The binder covers a patch of bacterial molybdopterin adenylyltransferase made of one helix, the strands beside it and their neighboring loops. The surface mixes charged and hydrophobic side chains.

Target sequence: MRVAILTLSRRVARGIREDVGGDAVAQRVRREGMEVVERRVIGDDDKILAWHLVRLSDHPKVDLILTTGGTGLSVHDVTPEATLSVLEKRLSAMEWVMFQAGLQKTPHAMLSRAVAGSRNKTLIINLPGSPKGAIENLEAVLPAIPHAIRVLQAQQVQDDEHRAPQPEQQKDKS

Starting minibinder, 63 residues: DDDELYEFLSEIADVLDDVFENGGSLEEFKKKMKKVYKKHPKDNELYKKILLKTLAFVKERLQ

Computed backbone of the complex, before any changes:
Amino acid sequence: MRVAILTLSRRVARGIREDVGGDAVAQRVRREGMEVVERRVIGDDDKILAWHLVRLSDHPKVDLILTTGGTGLSVHDVTPEATLSVLEKRLSAMEWVMFQAGLQKTPHAMLSRAVAGSRNKTLIINLPGSPKGAIENLEAVLPAIPHAIRVLQAQQVQDDEHRAPQPEQQKDKS
Amino acid sequence: DDDELYEFLSEIADVLDDVFENGGSLEEFKKKMKKVYKKHPKDNELYKKILLKTLAFVKERLQ
């Protein structure tokens, strides 16, 4: 399983601060036996972030993109908007699980705007910028990640007329 | 082939981040992109399309 880690931080990008959040995430995924194939720091530009998300999700070597930072309420927190602009499917339940894990630790978890979803065969998950918050959120959803990626990899991409039959329709009676 | 495309896109990403984080110009971006393009097969139509699309993106952002 190949992982790209994107840190959203102006201060890290300018060399003013160390990327402790990205370091923690990298260490944690390596302990799961995942391969970190790219690490990159991006400032607070939503269009630049979206460009990276598209290139990494349109390439078959990246299974998982983890972002850290940029999910709060600051004018510089653009990660959710950039992510939403490129997602094909949103995983609201995964977002809920991360929210619940954060809420167990602090009421400030209510201020997170993190999203999770997929584009092509790639899973994309927003994590908090703090090392502790990032690890808590990641660990909460880790049990589902291998299965989600297997499902995405079993799909034929975009242009396949032999796509597996869909359920008759999305009926939400629950 | 997929490895080569990934490397090409990663090199473009490096130039993009360098120019945008350091307040670079479109001319500076073009200059650095010429070096990236010369490292890769010149007759590849996909790489040409990616370069043109990327130049349009950068031109819009540096207005």
């Amino acid at each position: 399983m190949r992982v790209a880690i994107l840190t959203l931080s102006r201060r890290v990008a300018r060399g003013i601060r160390e990327d402790v959040g990205g370091d923690a995430v990298a260490q944690r995924v390596r302990r799961e036996g995942m391969e970190v194939v790219e690490r990159r720091v991006i400032g607070d530009d939503d269009k630049i972030l979206a460009w990276h998300l598209v290139r990494l999700s349109d390439h078959p070597k990246v299974d998982l993109i983890l972002t850290t930072g940029g999910t709060g309420l600051s004018v510089h927190d653009v990660t959710p908007e950039a992510t939403l602009s490129v997602l094909e499917k949103r995983l609201s339940a995964m977002e809920w699980v991360m929210f619940q894990a954060g809420l167990q630790k602090t009421p400030h978890a209510m201020l997170s705007r993190a999203v999770a979803g997929s584009r092509n065969k790639t899973l994309i998950i927003n994590l908090p910028g703090s090392p502790k918050g990032a690890i808590e959120n990641l660990e909460a959803v880790l049990p589902a990640i291998p299965h989600a990626i297997r499902v995405l990899q079993a799909q034929q991409v975009q242009d396949d007329e032999h796509r597996a039959p869909q359920p008759e329709q999305q009926k939400d009676k629950s | 082939d997929d490895d080569e495309l990934y490397e090409f896109l990663s090199e473009i990403a490096d130039v993009l981040d360098d120019v945008f984080e350091n307040g670079g110009s479109l001319e500076e971006f073009k200059k650095k992109m010429k070096k990236v393009y010369k490292k890769h097969p010149k007759d590849n139509e996909l790489y040409k399309k990616i370069l043109l699309k990327t130049l349009a993106f950068v031109k819009e952002r540096l207005q």

All the structures and binding effects here are computed predictions, with no laboratory measurement behind them. Each mutant adds one or more swaps to the template, the best binder so far, and is compared with it.

## Mutant 1: R61V

Arg61, on the binder's third helix, forms a salt bridge with target Asp45 and leans against target Lys47. Predicted binding for R61V is stronger than for the start, so it becomes the template. Valine keeps the Lys47 contact without the bridge, and removing a positive charge beside that lysine may help.

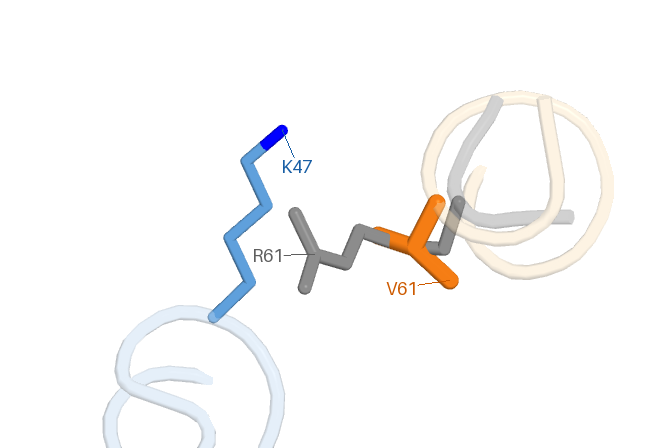
R61V beside target Lys47, with the old side chain overlaid in gray, the new one in orange and the target in blue. The close-ups each come from a single predicted structure, whose polar contacts are dashed; the text counts only contacts that most of the models share.

## Mutant 2: L9S, S10I, E21Q

On the binder's first helix, Leu9 rests against target Arg55 and His59, while Ser10 and Glu21 only graze the surface. The modelled verdict is favorable, and all three swaps stay. Ser9 keeps both contacts and adds a hydrogen bond to Arg55, while Ile10 and Gln21 remain peripheral. That bond is a plausible cause, though the swaps' effects can't be separated.

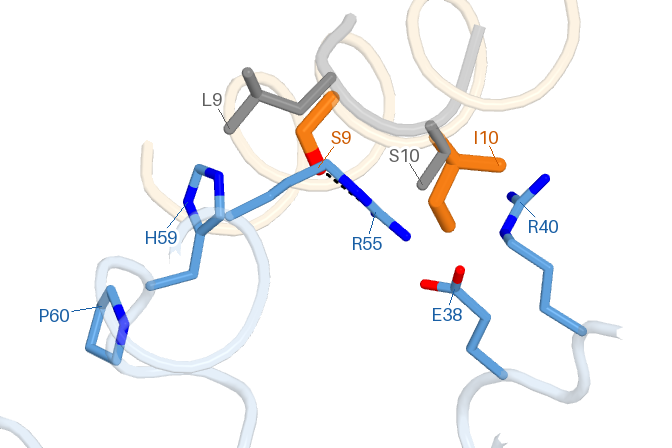
L9S and S10I near target Glu38, Arg40, Arg55 and His59.

## Mutant 3: D17S

Binder Asp17 forms a salt bridge with target Arg40 and a hydrogen bond with target His52. With D17S, predicted affinity worsens, and the template stands. Serine finds no lasting partner, probably because it is short and uncharged.

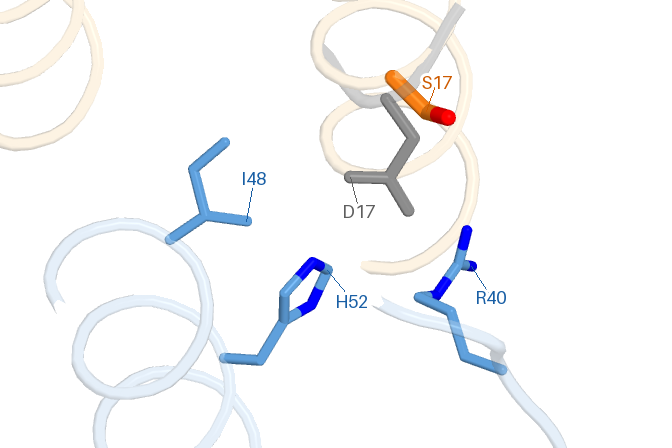
D17S near target Arg40, Ile48 and His52.

## Mutant 4: L5R, K30L

Binder Leu5 brushes target His59, and Lys30, on the second helix, has no stable target contact. Computed binding comes out stronger than the template's, so both swaps are kept. Arg5 settles against His59, and binder Gln21 gains hydrogen bonds to the backbone of target Val41 and Gly43. These may outweigh the packing lost elsewhere, but neither swap can be credited alone.

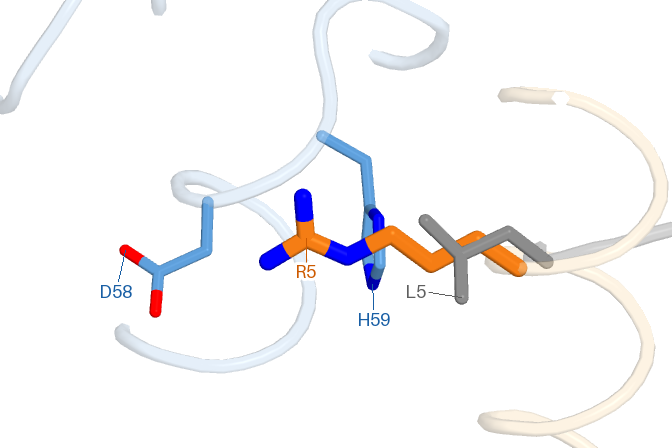
L5R beside target Asp58 and His59.

## Mutant 5: R5E, L16V, F57V

Binder Arg5 touches target His59, Leu16 touches target Ile48 and Trp51, and Phe57 touches target Lys47 and Trp51. The predicted verdict is strongly unfavorable, and the swaps are dropped. Glu5 hydrogen-bonds to His59, but both valines reach only Trp51. Thinner packing over the target helix is one possible cause.

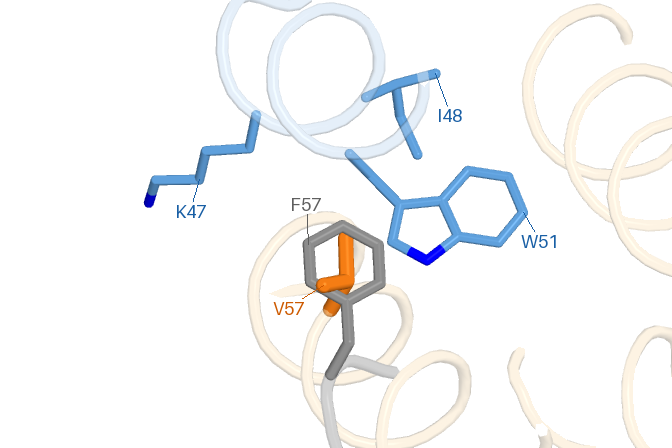
F57V near target Lys47, Ile48 and Trp51.

## Mutant 6: R5L, L16F, F57Y

The same binder residues change: Arg5 by target His59, and Leu16 and Phe57 around target Trp51. Modelled affinity improves, making this the template. Leu5 only skims His59, while Phe16 covers target Ile48 and Trp51. Tyr57 retains the old ring's contacts and adds a hydrogen bond to the backbone of target Lys47, which may contribute to the gain.

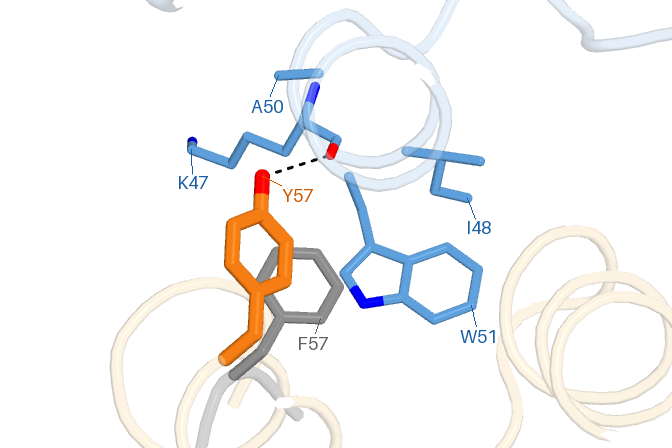
F57Y among target Lys47, Ile48, Ala50 and Trp51.

## Mutant 7: I12A

Binder Ile12 lies against target Trp51. Binding for I12A is predicted to be weaker than the template's, so isoleucine stays. Alanine hardly reaches the tryptophan, likely leaving its broad hydrophobic ring less covered.

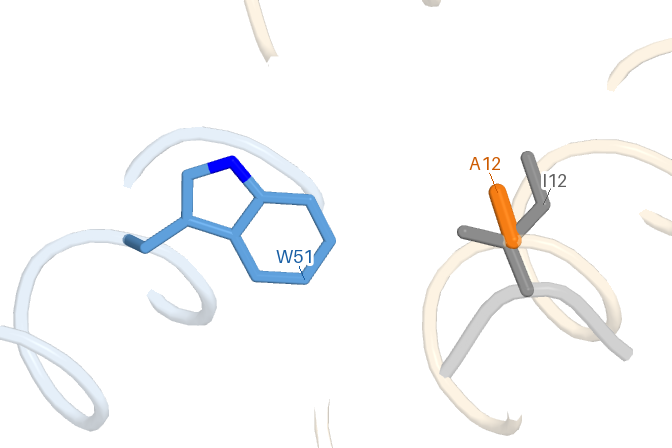
I12A beside target Trp51.

## Mutant 8: Y57V

Binder Tyr57 sits against target Lys47 and Trp51 and bonds to the lysine's backbone. For Y57V, the computed verdict is strongly unfavorable. Valine keeps only the Trp51 contact, suggesting that a ring's reach matters here. The valine at this position could also explain much of mutant 5's decline.

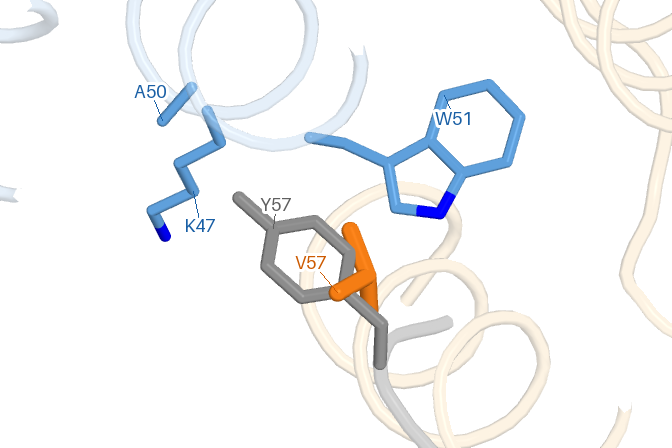
Y57V near target Lys47, Ala50 and Trp51.

## Mutant 9: F16V

Binder Phe16 contacts target Ile48 and Trp51. With F16V, predicted affinity holds about level, and the template keeps phenylalanine. Valine loses Ile48 but still meets Trp51, so a smaller hydrophobic side chain appears sufficient.

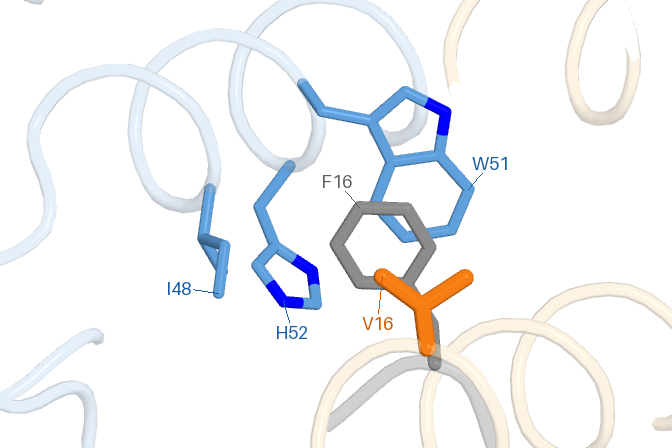
F16V near target Ile48, Trp51 and His52.

## Mutant 10: Y6L, T54V

Binder Tyr6 nestles among target Val37, Pro60 and Val62 and hydrogen-bonds to target Glu38. Binder Thr54 touches target Trp51. Modelled binding falls far below the template's. Val54 still meets Trp51, whereas Leu6 loses Val62 and the hydrogen bond. That points toward the missing tyrosine without clearing T54V.

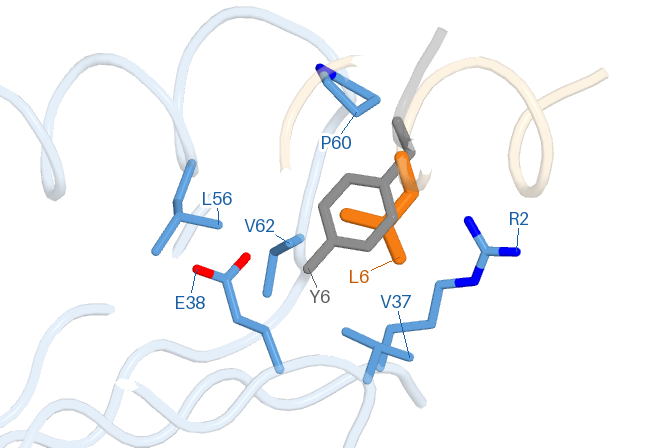
Y6L among target Val37, Glu38, Pro60 and Val62.

## Mutant 11: F16R

This swap puts arginine where binder Phe16 meets target Ile48 and Trp51. The predicted verdict is strongly unfavorable. The binder can't be placed reliably, so its new contacts are unknown. Burying a charge against two hydrophobic side chains is the likely problem.

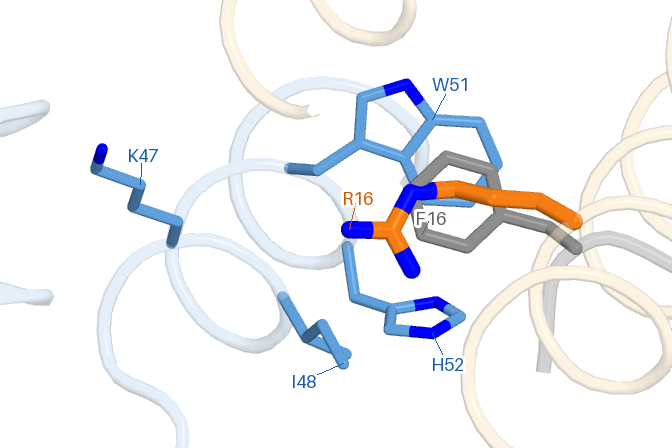
F16R with target Lys47, Ile48, Trp51 and His52.

## Mutant 12: D14L

Binder Asp14, like Asp17, forms a salt bridge with target Arg40. Computed affinity worsens with D14L. Leucine makes only glancing contact and cannot pair with the charge, which suggests that both aspartates are useful.

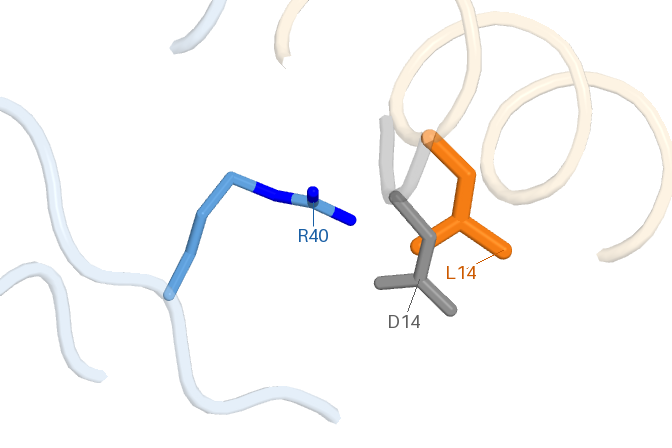
D14L beside target Arg40.

## Mutant 13: Y6L, F16V, G24L

Binder Tyr6 contacts target Val37, Glu38, Pro60 and Val62, and Phe16 meets target Ile48 and Trp51. Gly24, in a binder loop, has no regular target partner. Binding is expected to be weaker than the template's. Leu6 holds only Val37, Val16 only Trp51, and Leu24 nothing, while binder Gln21 loses its bonds to the target backbone. Since F16V alone is about neutral, Y6L is the likeliest cause.

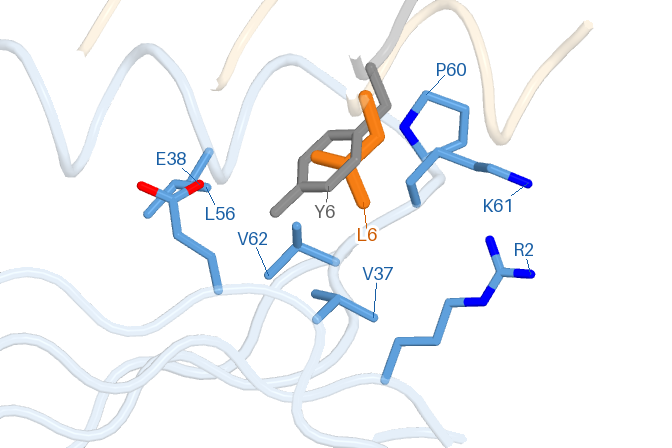
Y6L near target Val37, Glu38, Pro60 and Val62.

## Mutant 14: F20M

Binder Phe20 makes only light contact with target Ile48. For F20M, the modelled verdict is strongly unfavorable. Methionine actually packs against Ile48, although binder Gln21 loses target Ile42 and binder Leu62 loses target Lys47. These small shifts don't explain so large a drop.

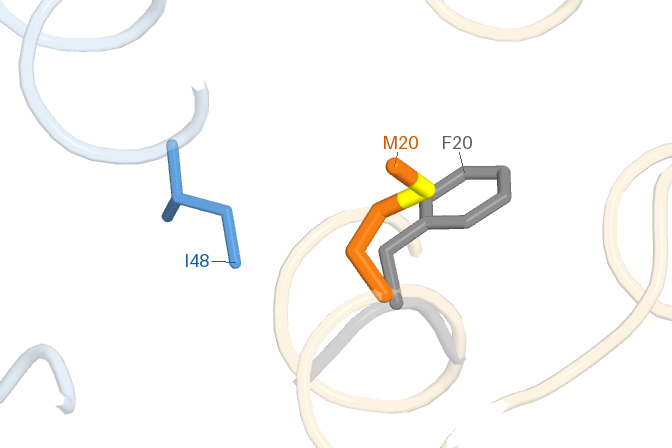
F20M beside target Ile48.

## Mutant 15: F20S

Binder Phe20, at the edge of target Ile48, now becomes a small polar serine. Predicted affinity worsens sharply. Ser20 also just grazes Ile48, and neighboring Gln21 loses its bonds to the target backbone. Both replacements cost Gln21 its contact with target Ile42, so the ring may help position this end of the helix.

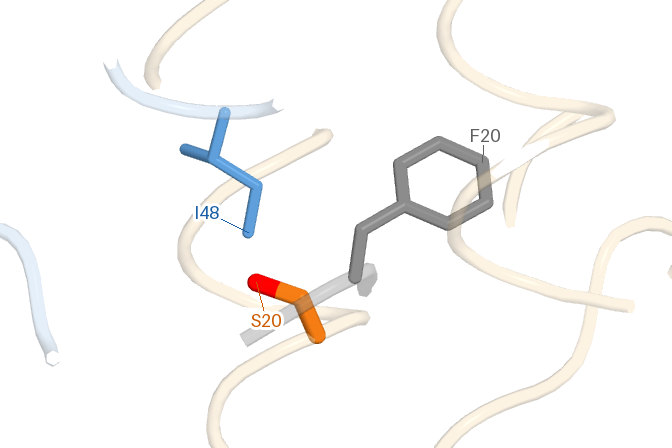
F20S beside target Ile48.

## Mutant 16: L5R, I12A, Y57V

Binder Leu5 skims target His59, Ile12 meets target Trp51, and Tyr57 spans target Trp51 and Lys47. Computed binding is far weaker than the template's. Arg5 and Ala12 hardly touch the target, and Val57 reaches both partners but lacks the backbone hydrogen bond. This fits the separate losses from I12A and Y57V.

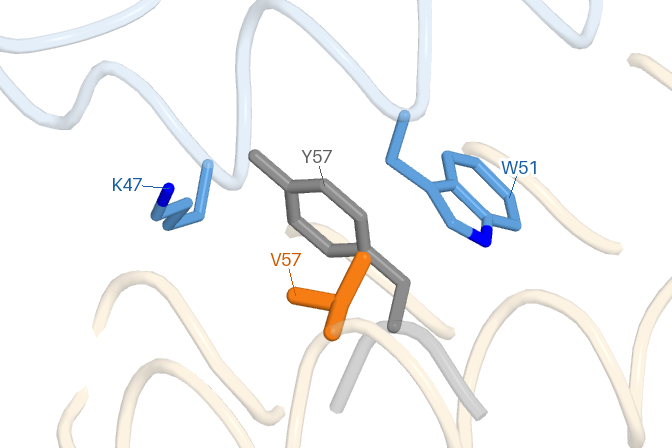
Y57V near target Lys47 and Trp51, with the old binder overlaid on the new pose.

## Mutant 17: Y6L, A13G

Binder Tyr6 bonds to target Glu38 amid Val37, Pro60 and Val62, and binder Ala13 tucks against target Trp51 and Arg55. The predicted verdict is unfavorable. Leu6 now touches target Val37 and His59, with a backbone hydrogen bond to the latter. Gly13 trades its packing for a backbone hydrogen bond to target Arg40. The new bonds apparently don't repay the losses, and glycine may also loosen the helix.

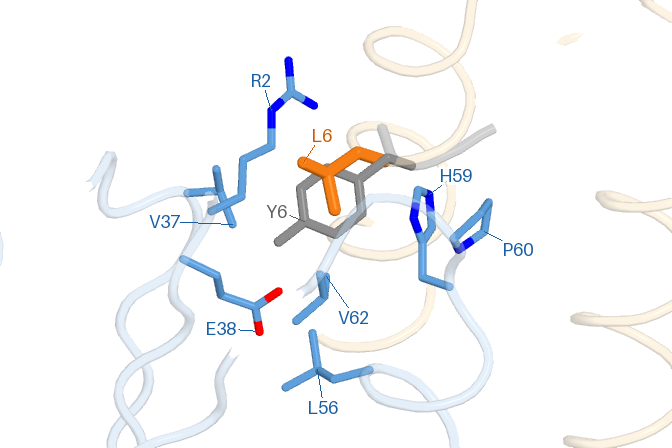
Y6L among target Val37, Glu38, His59, Pro60 and Val62.

## What this target wants

The best design is mutant 6, which has a confidently modelled interface and is predicted to bind far better than the start. It carries L9S, S10I, L16F, E21Q, K30L, F57Y and R61V, with position 5 back at leucine.

Final sequence: DDDELYEFSIEIADVFDDVFQNGGSLEEFLKKMKKVYKKHPKDNELYKKILLKTLAYVKEVLQ

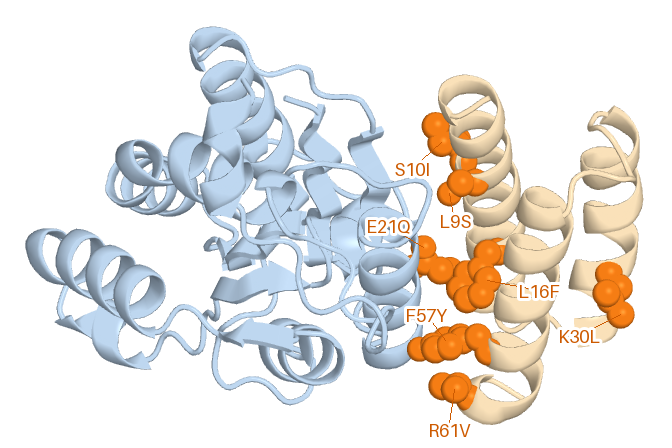
The final complex, with the target in pale blue, the binder in pale orange and the changed side chains as orange spheres.

The predictions favor a hydrophobic cluster around target Trp51, built from binder Ile12, Ala13, Phe16 and Tyr57, with Thr54 alongside. Position 12 prefers more bulk than alanine, and position 57 an aromatic ring that also reaches target Lys47. Position 16 accepts phenylalanine or valine, but not arginine.

Around that cluster, they favor matched polar partners: binder Asp14 and Asp17 for target Arg40, with Asp17 also bonding to target His52. The best design also pairs binder Ser9 with target Arg55, Lys53 with target Asp58, and Gln21 with the target backbone, though none is tested alone. At binder position 61, valine is preferred to arginine despite the lost salt bridge.

Finally, the predictions favor keeping binder Tyr6 and Phe20. Every mutant with leucine at position 6 fares worse, though always alongside other swaps, and both replacements of Phe20 are very costly even though its ring scarcely meets the target.